# Shaping a minibinder against TnpV

An aspartate on a helix of TnpV, a protein from Clostridia, sits in the middle of this binding site, paired with two of the binder's arginines at once. Around it lie glutamates and a patch of valine, methionine and tyrosine side chains.

Target sequence: MKDEFISKVGIYGQMHYRYLRENKPSVLGVMRMKGTLRQYLEEVNADAEEMLARLESEMAKSEGVTEALKRQDQMAWVQRKNNIRSRAMEIVQAEVIYV

Starting minibinder, 81 residues: ERRLSERERRRLVERLARLALAEFRRLRRRSGGDNPEFVERRLLRRMGIIEAEVGADRDAQFRSIFRKAKRALRRVFRRRR

Co-folded model of the target and the binder:
């Protein structure tokens, strides 16, 4: 594969690479020619991680998903955290990864 | 032959403006304080995608539009730092 470094980019950067390959191949070509593709994908991945962490933290606080809840009812805490992560991931995909 | 008409140039400027406004709205809605560095990075990244899509390197007017937009954006975020 021409872009062998892709396996070393984080998962969200890899998702964005696939998106570009399938939907915007000319953009991918330009970034290859300029030598900026790897750094670009690493930055996308870092921003996706940052946004996901921020969203999860903010949603957990606003929805009462706390360490106190974890000690009181660990199963409810896990279920709510999984739901939060799923909703946060949808937002990150829409705003960072699939654009 | 022209690469893009005045209407296409105007649409590009409007697209960049809408992108910037959308990002500033997201910044205002988020809790946890101001994170202008993240917004600036995301805006510049999205502008780079558009720049590649339109082939801006091949047209001086487009290069100027993107140069001016990036300069204005960095100036706005410099004030917030």
């Amino acid at each position: 594969m021409k872009d062998e470094f892709i396996s070393k980019v984080g998962i969200y950067g890899q998702m964005h690479y696939r998106y570009l390959r399938e939907n915007k191949p000319s953009v991918l070509g330009v970034m290859r020619m300029k030598g900026t593709l790897r750094q670009y994908l690493e930055e996308v991945n870092a921003d996706a991680e940052e946004m996901l962490a921020r969203l999860e933290s903010e949603m957990a606080k606003s929805e009462g998903v706390t360490e106190a809840l974890k000690r009181q009812d660990q199963m409810a805490w896990v279920q709510r955290k999984n739901n939060i992560r799923s909703r946060a991931m949808e937002i990150v995909q829409a705003e960072v990864i699939y654009v | 032959e022209r690469r893009l008409s005045e209407r296409e140039r105007r649409r590009l400027v409007e697209r960049l403006a809408r992108l910037a406004l959308a990002e500033f709205r997201r910044l205002r809605r988020r809790s946890g304080g101001d994170n202008p560095e993240f917004v600036e990075r995301r805006l510049l990244r999205r502008m780079g995608i558009i720049e590649a899509e339109v082939g801006a390197d091949r047209d001086a007017q487009f290069r100027s539009i993107f140069r001016k937009a990036k300069r204005a954006l960095r100036r706005v975020f410099r004030r917030r730092r």

Every structure and outcome here is a computer prediction, and nothing has been measured. Each candidate makes changes to the template, the best binder so far.

## 1. N35D, V39A, A52L and G55A

What happens when N35D, V39A, A52L and G55A arrive together? Binder loop residue N35 hydrogen-bonds to target E50 and touches R54, while A52, on binder helix 2, meets target V27 and V30. Binder V39 and G55 make no lasting contact.

The candidate ranks worse and is dropped. D35 forms a salt bridge with target R54 but sits near the negative E50, and L52 meets target V27 and M31. Repulsion may contribute, though no change is isolated.

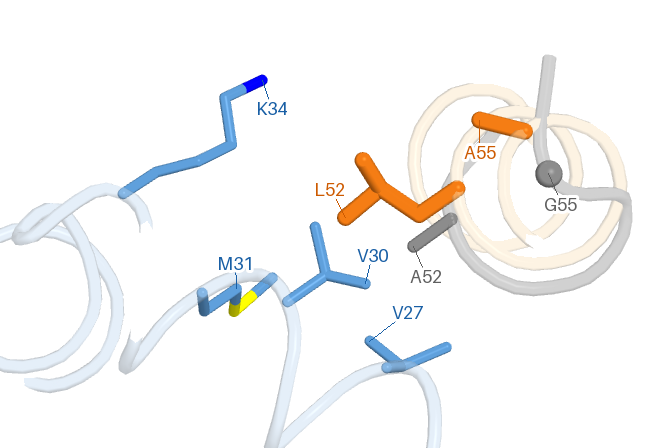
A52L and G55A near target V27, V30, M31 and K34, with old side chains gray, new ones orange and target residues blue. Throughout, dashed lines are the polar contacts of just the one model drawn; the description keeps to bonds found in a majority of the models.

## 2. F38L

On binder helix 2, F38 lies against target D47, E50 and M51. Does removing its ring with F38L matter?

The candidate scores level with the template, which stays. Leucine loses target E50 but still reaches D47 and M51, so the ring appears dispensable.

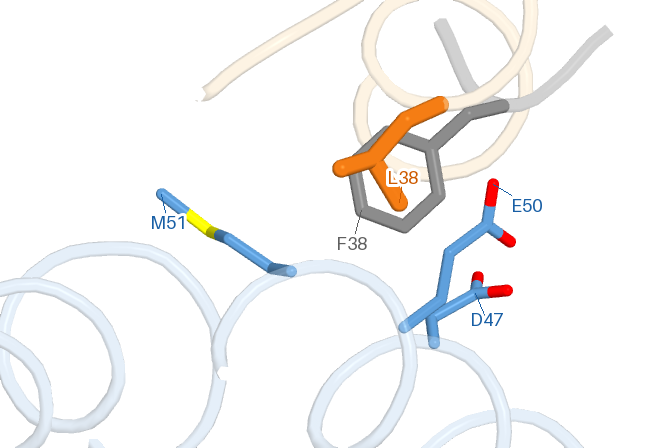
F38L beside target D47, E50 and M51.

## 3. G32H and R45W

How do G32H and R45W fare? Binder loop residue G32 has no regular partner, while R45, on helix 2, lies along target Y40 and V44 and forms a salt bridge with D47.

This is a far poorer predicted binder, and it is discarded. It cannot be placed reliably on the target, so its contacts are unknown. Trading a flexible cation for a bulky neutral ring plausibly hurts, although G32H could also disturb the loop.

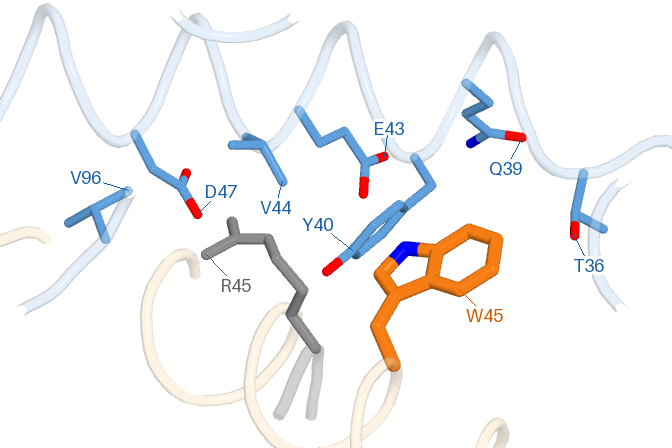
R45W among target Y40, E43, V44 and D47.

## 4. R26F and R46N

Binder R26, on helix 1, pairs with target E95, and R46, on helix 2, touches target V99. What follows from R26F with R46N?

The candidate scores far below the template and is set aside. No trustworthy arrangement of the complex emerges. Removing two positive charges near an acidic surface is a likely cause, but their shares cannot be separated.

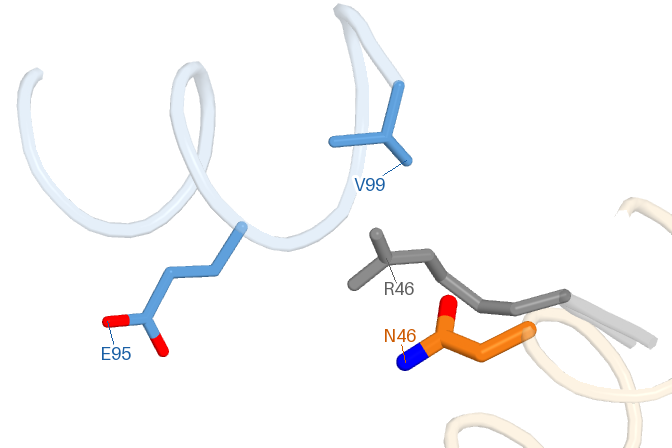
R46N near target E95 and V99, with the variant laid onto the template's pose.

## 5. A52L

What does A52L do alone, enlarging the small side chain that meets target V27 and V30?

It is predicted to bind better and becomes the template. Leucine keeps both valines and adds target M31, probably covering more of this nonpolar patch. That apparently outweighs binder D34 approaching the like-charged target E95, and suggests that the first candidate suffered from its other changes.

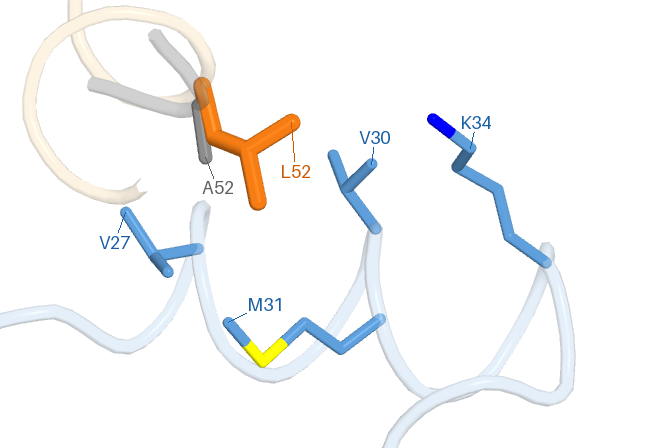
A52L beside target V27, V30, M31 and K34.

## 6. R46K

Binder R46 now only grazes target V99. Does R46K, which keeps the charge, make a difference?

The ranking hardly moves, so arginine stays. Lysine rests against target V99, and binder D34 is no longer close to target E95, but neither shift brings a clear gain.

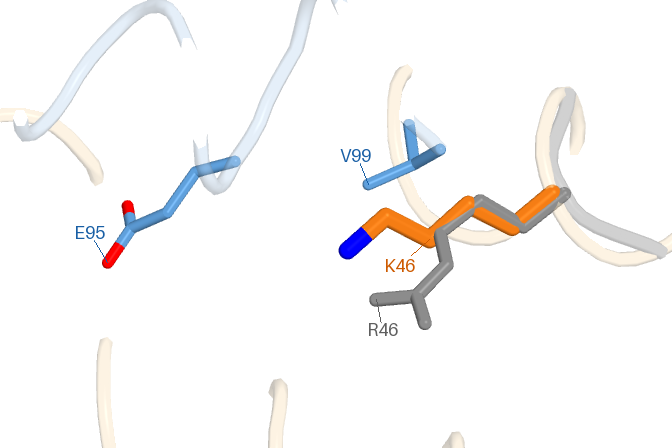
R46K beside target E95 and V99.

## 7. G55E

G55 sits in the loop after binder helix 2, with no lasting target contact. What comes of giving it an acidic side chain through G55E?

The candidate ranks far worse and is dropped. E55 does form a salt bridge with target K34, but binder L52 loses target V30. The contacts hardly explain so large a fall. Glycine may allow a turn that other residues strain, which would also fit G55A in the first candidate.

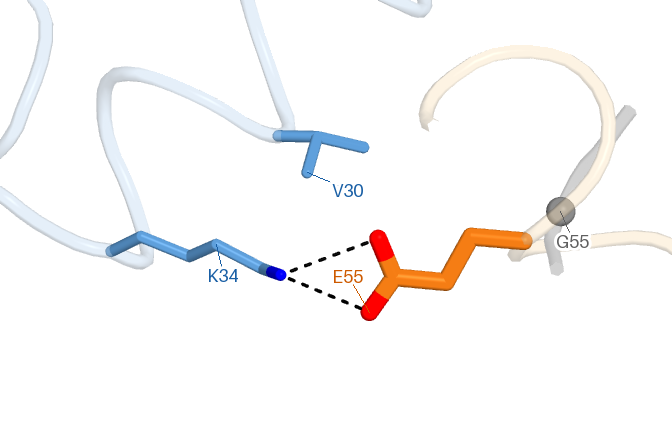
G55E near target V30 and K34.

## 8. F38Y and E53P

What about F38Y with E53P? Binder F38 touches target D47, E50 and M51, while E53, late in helix 2, touches target V27 and pairs with K24.

The candidate is predicted to bind far worse, and the template stands. Its placement is too uncertain for contacts to be read. Proline removes both the charge and a backbone hydrogen bond of the helix, making it the likelier culprit, though tyrosine is not tested alone.

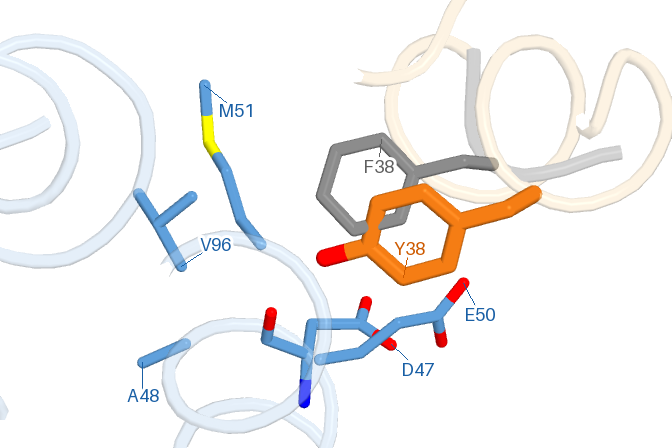
F38Y, overlaid on the template's pose, near target D47, E50 and M51.

## 9. R41K and I49L

On binder helix 2, R41 bridges target D47 and E50, and I49 nestles against target K24, V27 and Y40. How do the conservative changes R41K and I49L compare?

They score below the template and are not kept. K41 pairs only with target E50, while L49 merely brushes target V27, M31, Y40 and V99. Arginine's broad tip may span two acids more easily, and leucine's different branching may loosen the fit in this setting.

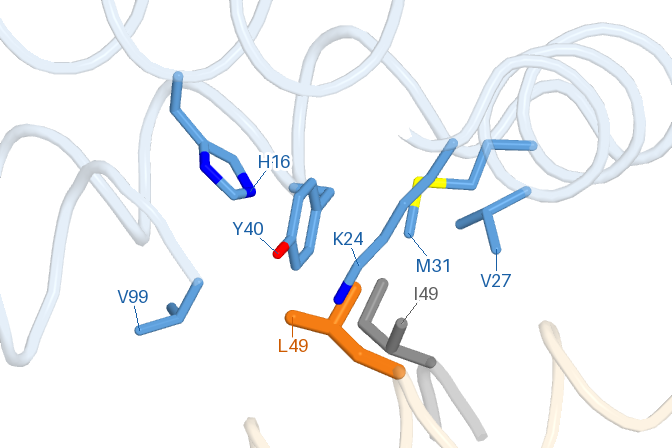
I49L among target K24, V27, M31, Y40 and V99.

## 10. F38A and S64E

What if F38A strips away the ring lying on target D47, E50 and M51, while S64E alters a binder helix 3 residue outside the interface?

Predicted binding is about the same, and the template is retained. Neither new residue holds a contact, and binder R30 replaces R42 as a partner of target E95. For all its contacts, F38 seems to contribute little.

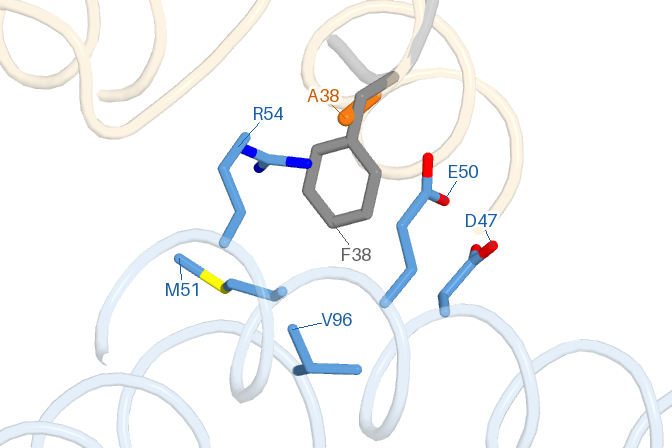
F38A near target D47, E50, M51 and R54.

## 11. D34P, F38E, R45N and E53Q

Where do D34P, F38E, R45N and E53Q lead? Binder loop residue D34 lies near target E95, and F38 meets target D47, E50 and M51. Binder R45 and E53 form salt bridges with target D47 and K24 respectively.

The result is a far poorer predicted binder, and it is discarded. No dependable bound structure is found. Two bridging charges vanish and an acid is introduced opposite acids, any of which could hurt, as could the proline.

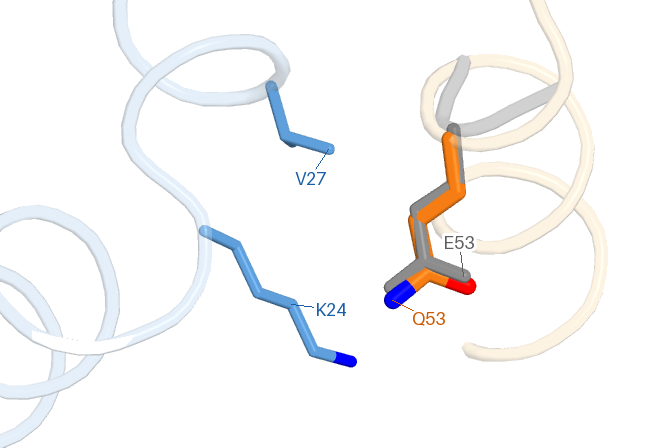
E53Q near target K24 and V27, with the variant superimposed on the template's pose.

## 12. F38L and I49L

Binder F38 still meets target D47, E50 and M51, and I49 meets target K24, V27 and Y40. How does F38L combine with I49L?

The pair ranks worse and is left behind. L38 keeps only target D47, and L49 only target Y40. Since F38L alone is neutral on the starting design, suspicion falls on I49L, at least with these neighbours.

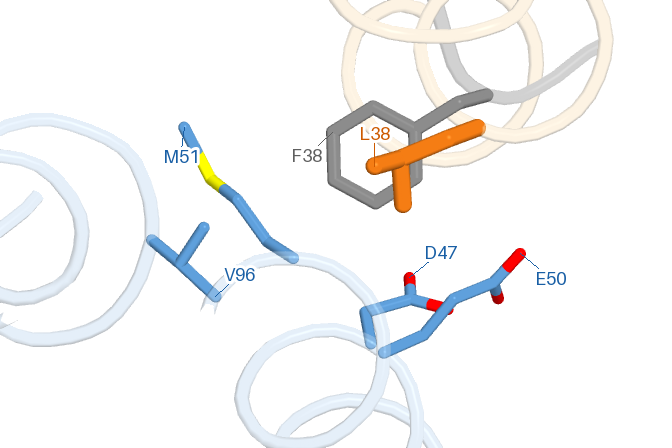
F38L beside target D47, E50, M51 and V96.

## 13. N35S and R46K

Binder N35 now makes only glancing contact with target E50 and R54, as R46 does with target V99. What do N35S and R46K do together?

They score above the template, and both are carried forward. S35 holds no contact, K46 rests on target V99, and binder D34 gains a salt bridge with target R54. Because R46K alone is neutral, the gain probably needs serine, which may let the loop turn D34 toward its partner.

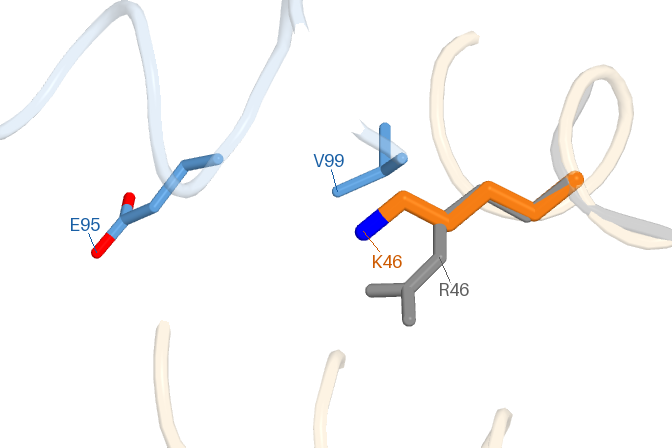
R46K near target E95 and V99.

## 14. R42I, L43V, I49L and I65V

What is the effect of R42I, L43V, I49L and I65V? On binder helix 2, R42 skims target M51, E95 and V96, and I49 touches target K24, V27 and Y40. Binder L43 and I65, on helices 2 and 3, have no consistent target partner.

The candidate is a better predicted binder and becomes the template. I42 lies against target D47, L49 moves to target V99, and both new valines remain out of contact. On helix 1, binder L27 now meets target E95, and R30 meets target I91. The helices may have settled differently, accommodating a leucine found in two poorer candidates, but no single change can take the credit.

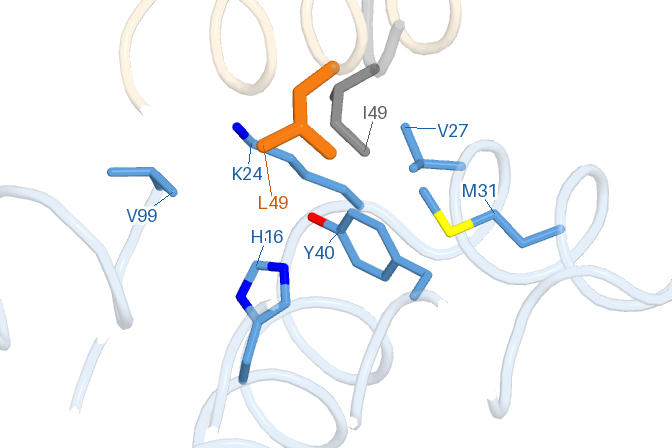
I49L among target K24, V27, Y40 and V99.

## 15. A56G

Binder loop residue A56 makes no sustained target contact. Does removing its methyl group with A56G register?

The two designs rank about equally, so alanine stays. Glycine also finds no partner, and although binder R30 loses some contact with target E95, the methyl seems unimportant.

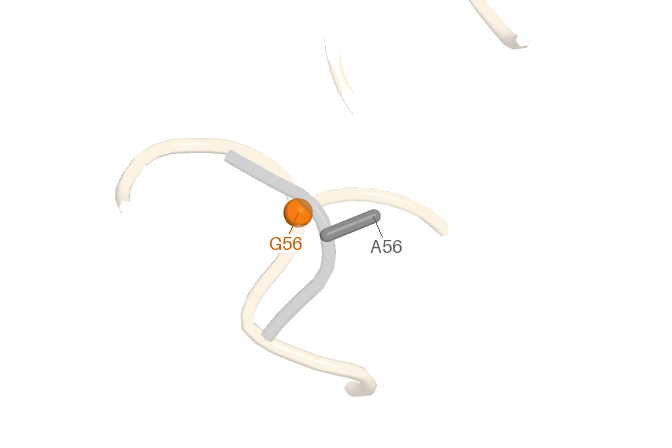
A56G, with no target residue close enough to draw.

## 16. R26L and I42L

Binder R26 pairs with target E95, and I42 touches target D47. What do R26L and I42L bring?

The candidate is predicted to bind worse and is not adopted. L26 has no stable partner, while L42 shifts to target V96. The lost salt bridge is a plausible cause, consistent with the fourth candidate, though I42L may contribute.

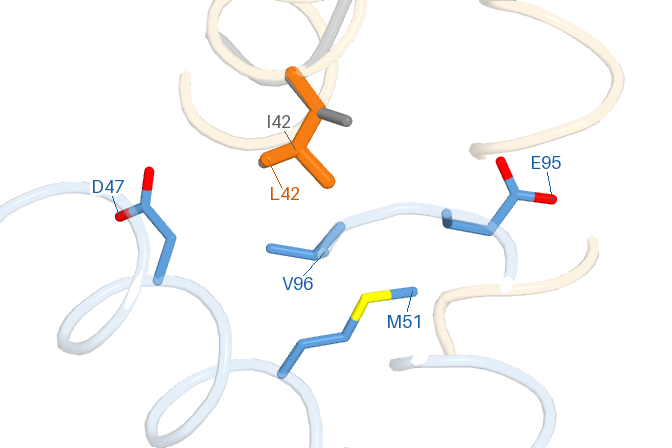
I42L among target D47, M51, E95 and V96.

## What the target favors

The best design is candidate 14, which ranks far better than the start and has a confidently predicted interface. It carries N35S, R42I, L43V, R46K, I49L, A52L and I65V.

Final sequence: ERRLSERERRRLVERLARLALAEFRRLRRRSGGDSPEFVERIVLRKMGLIELEVGADRDAQFRSVFRKAKRALRRVFRRRR

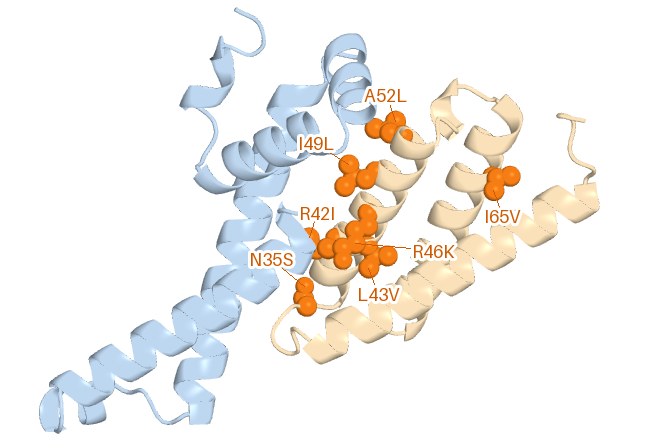
The final complex, with the target pale blue, the binder pale orange and side chains that differ from the start as orange spheres.

The predictions favor positive side chains facing the target's acids: binder R41 and R45 at target D47, with R41 also reaching E50, and binder R26, R30 and K46 around target E95. At the edges they favor acids, with binder D34, E53 and D57 meeting target R54, K24 and K34 respectively.

Leucine at binder position 52, against target V27 and M31, is the one gain shown in isolation. Serine at 35, isoleucine at 42 and leucine at 49 are favored only as parts of combinations, while position 38 tolerates smaller nonpolar residues.

The predictions disfavor replacing binder G55, even when a salt bridge results. On the less direct evidence of combined changes, they also disfavor removing the arginines at 26, 41 and 45, placing an acid beside target E50, and putting proline into helix 2.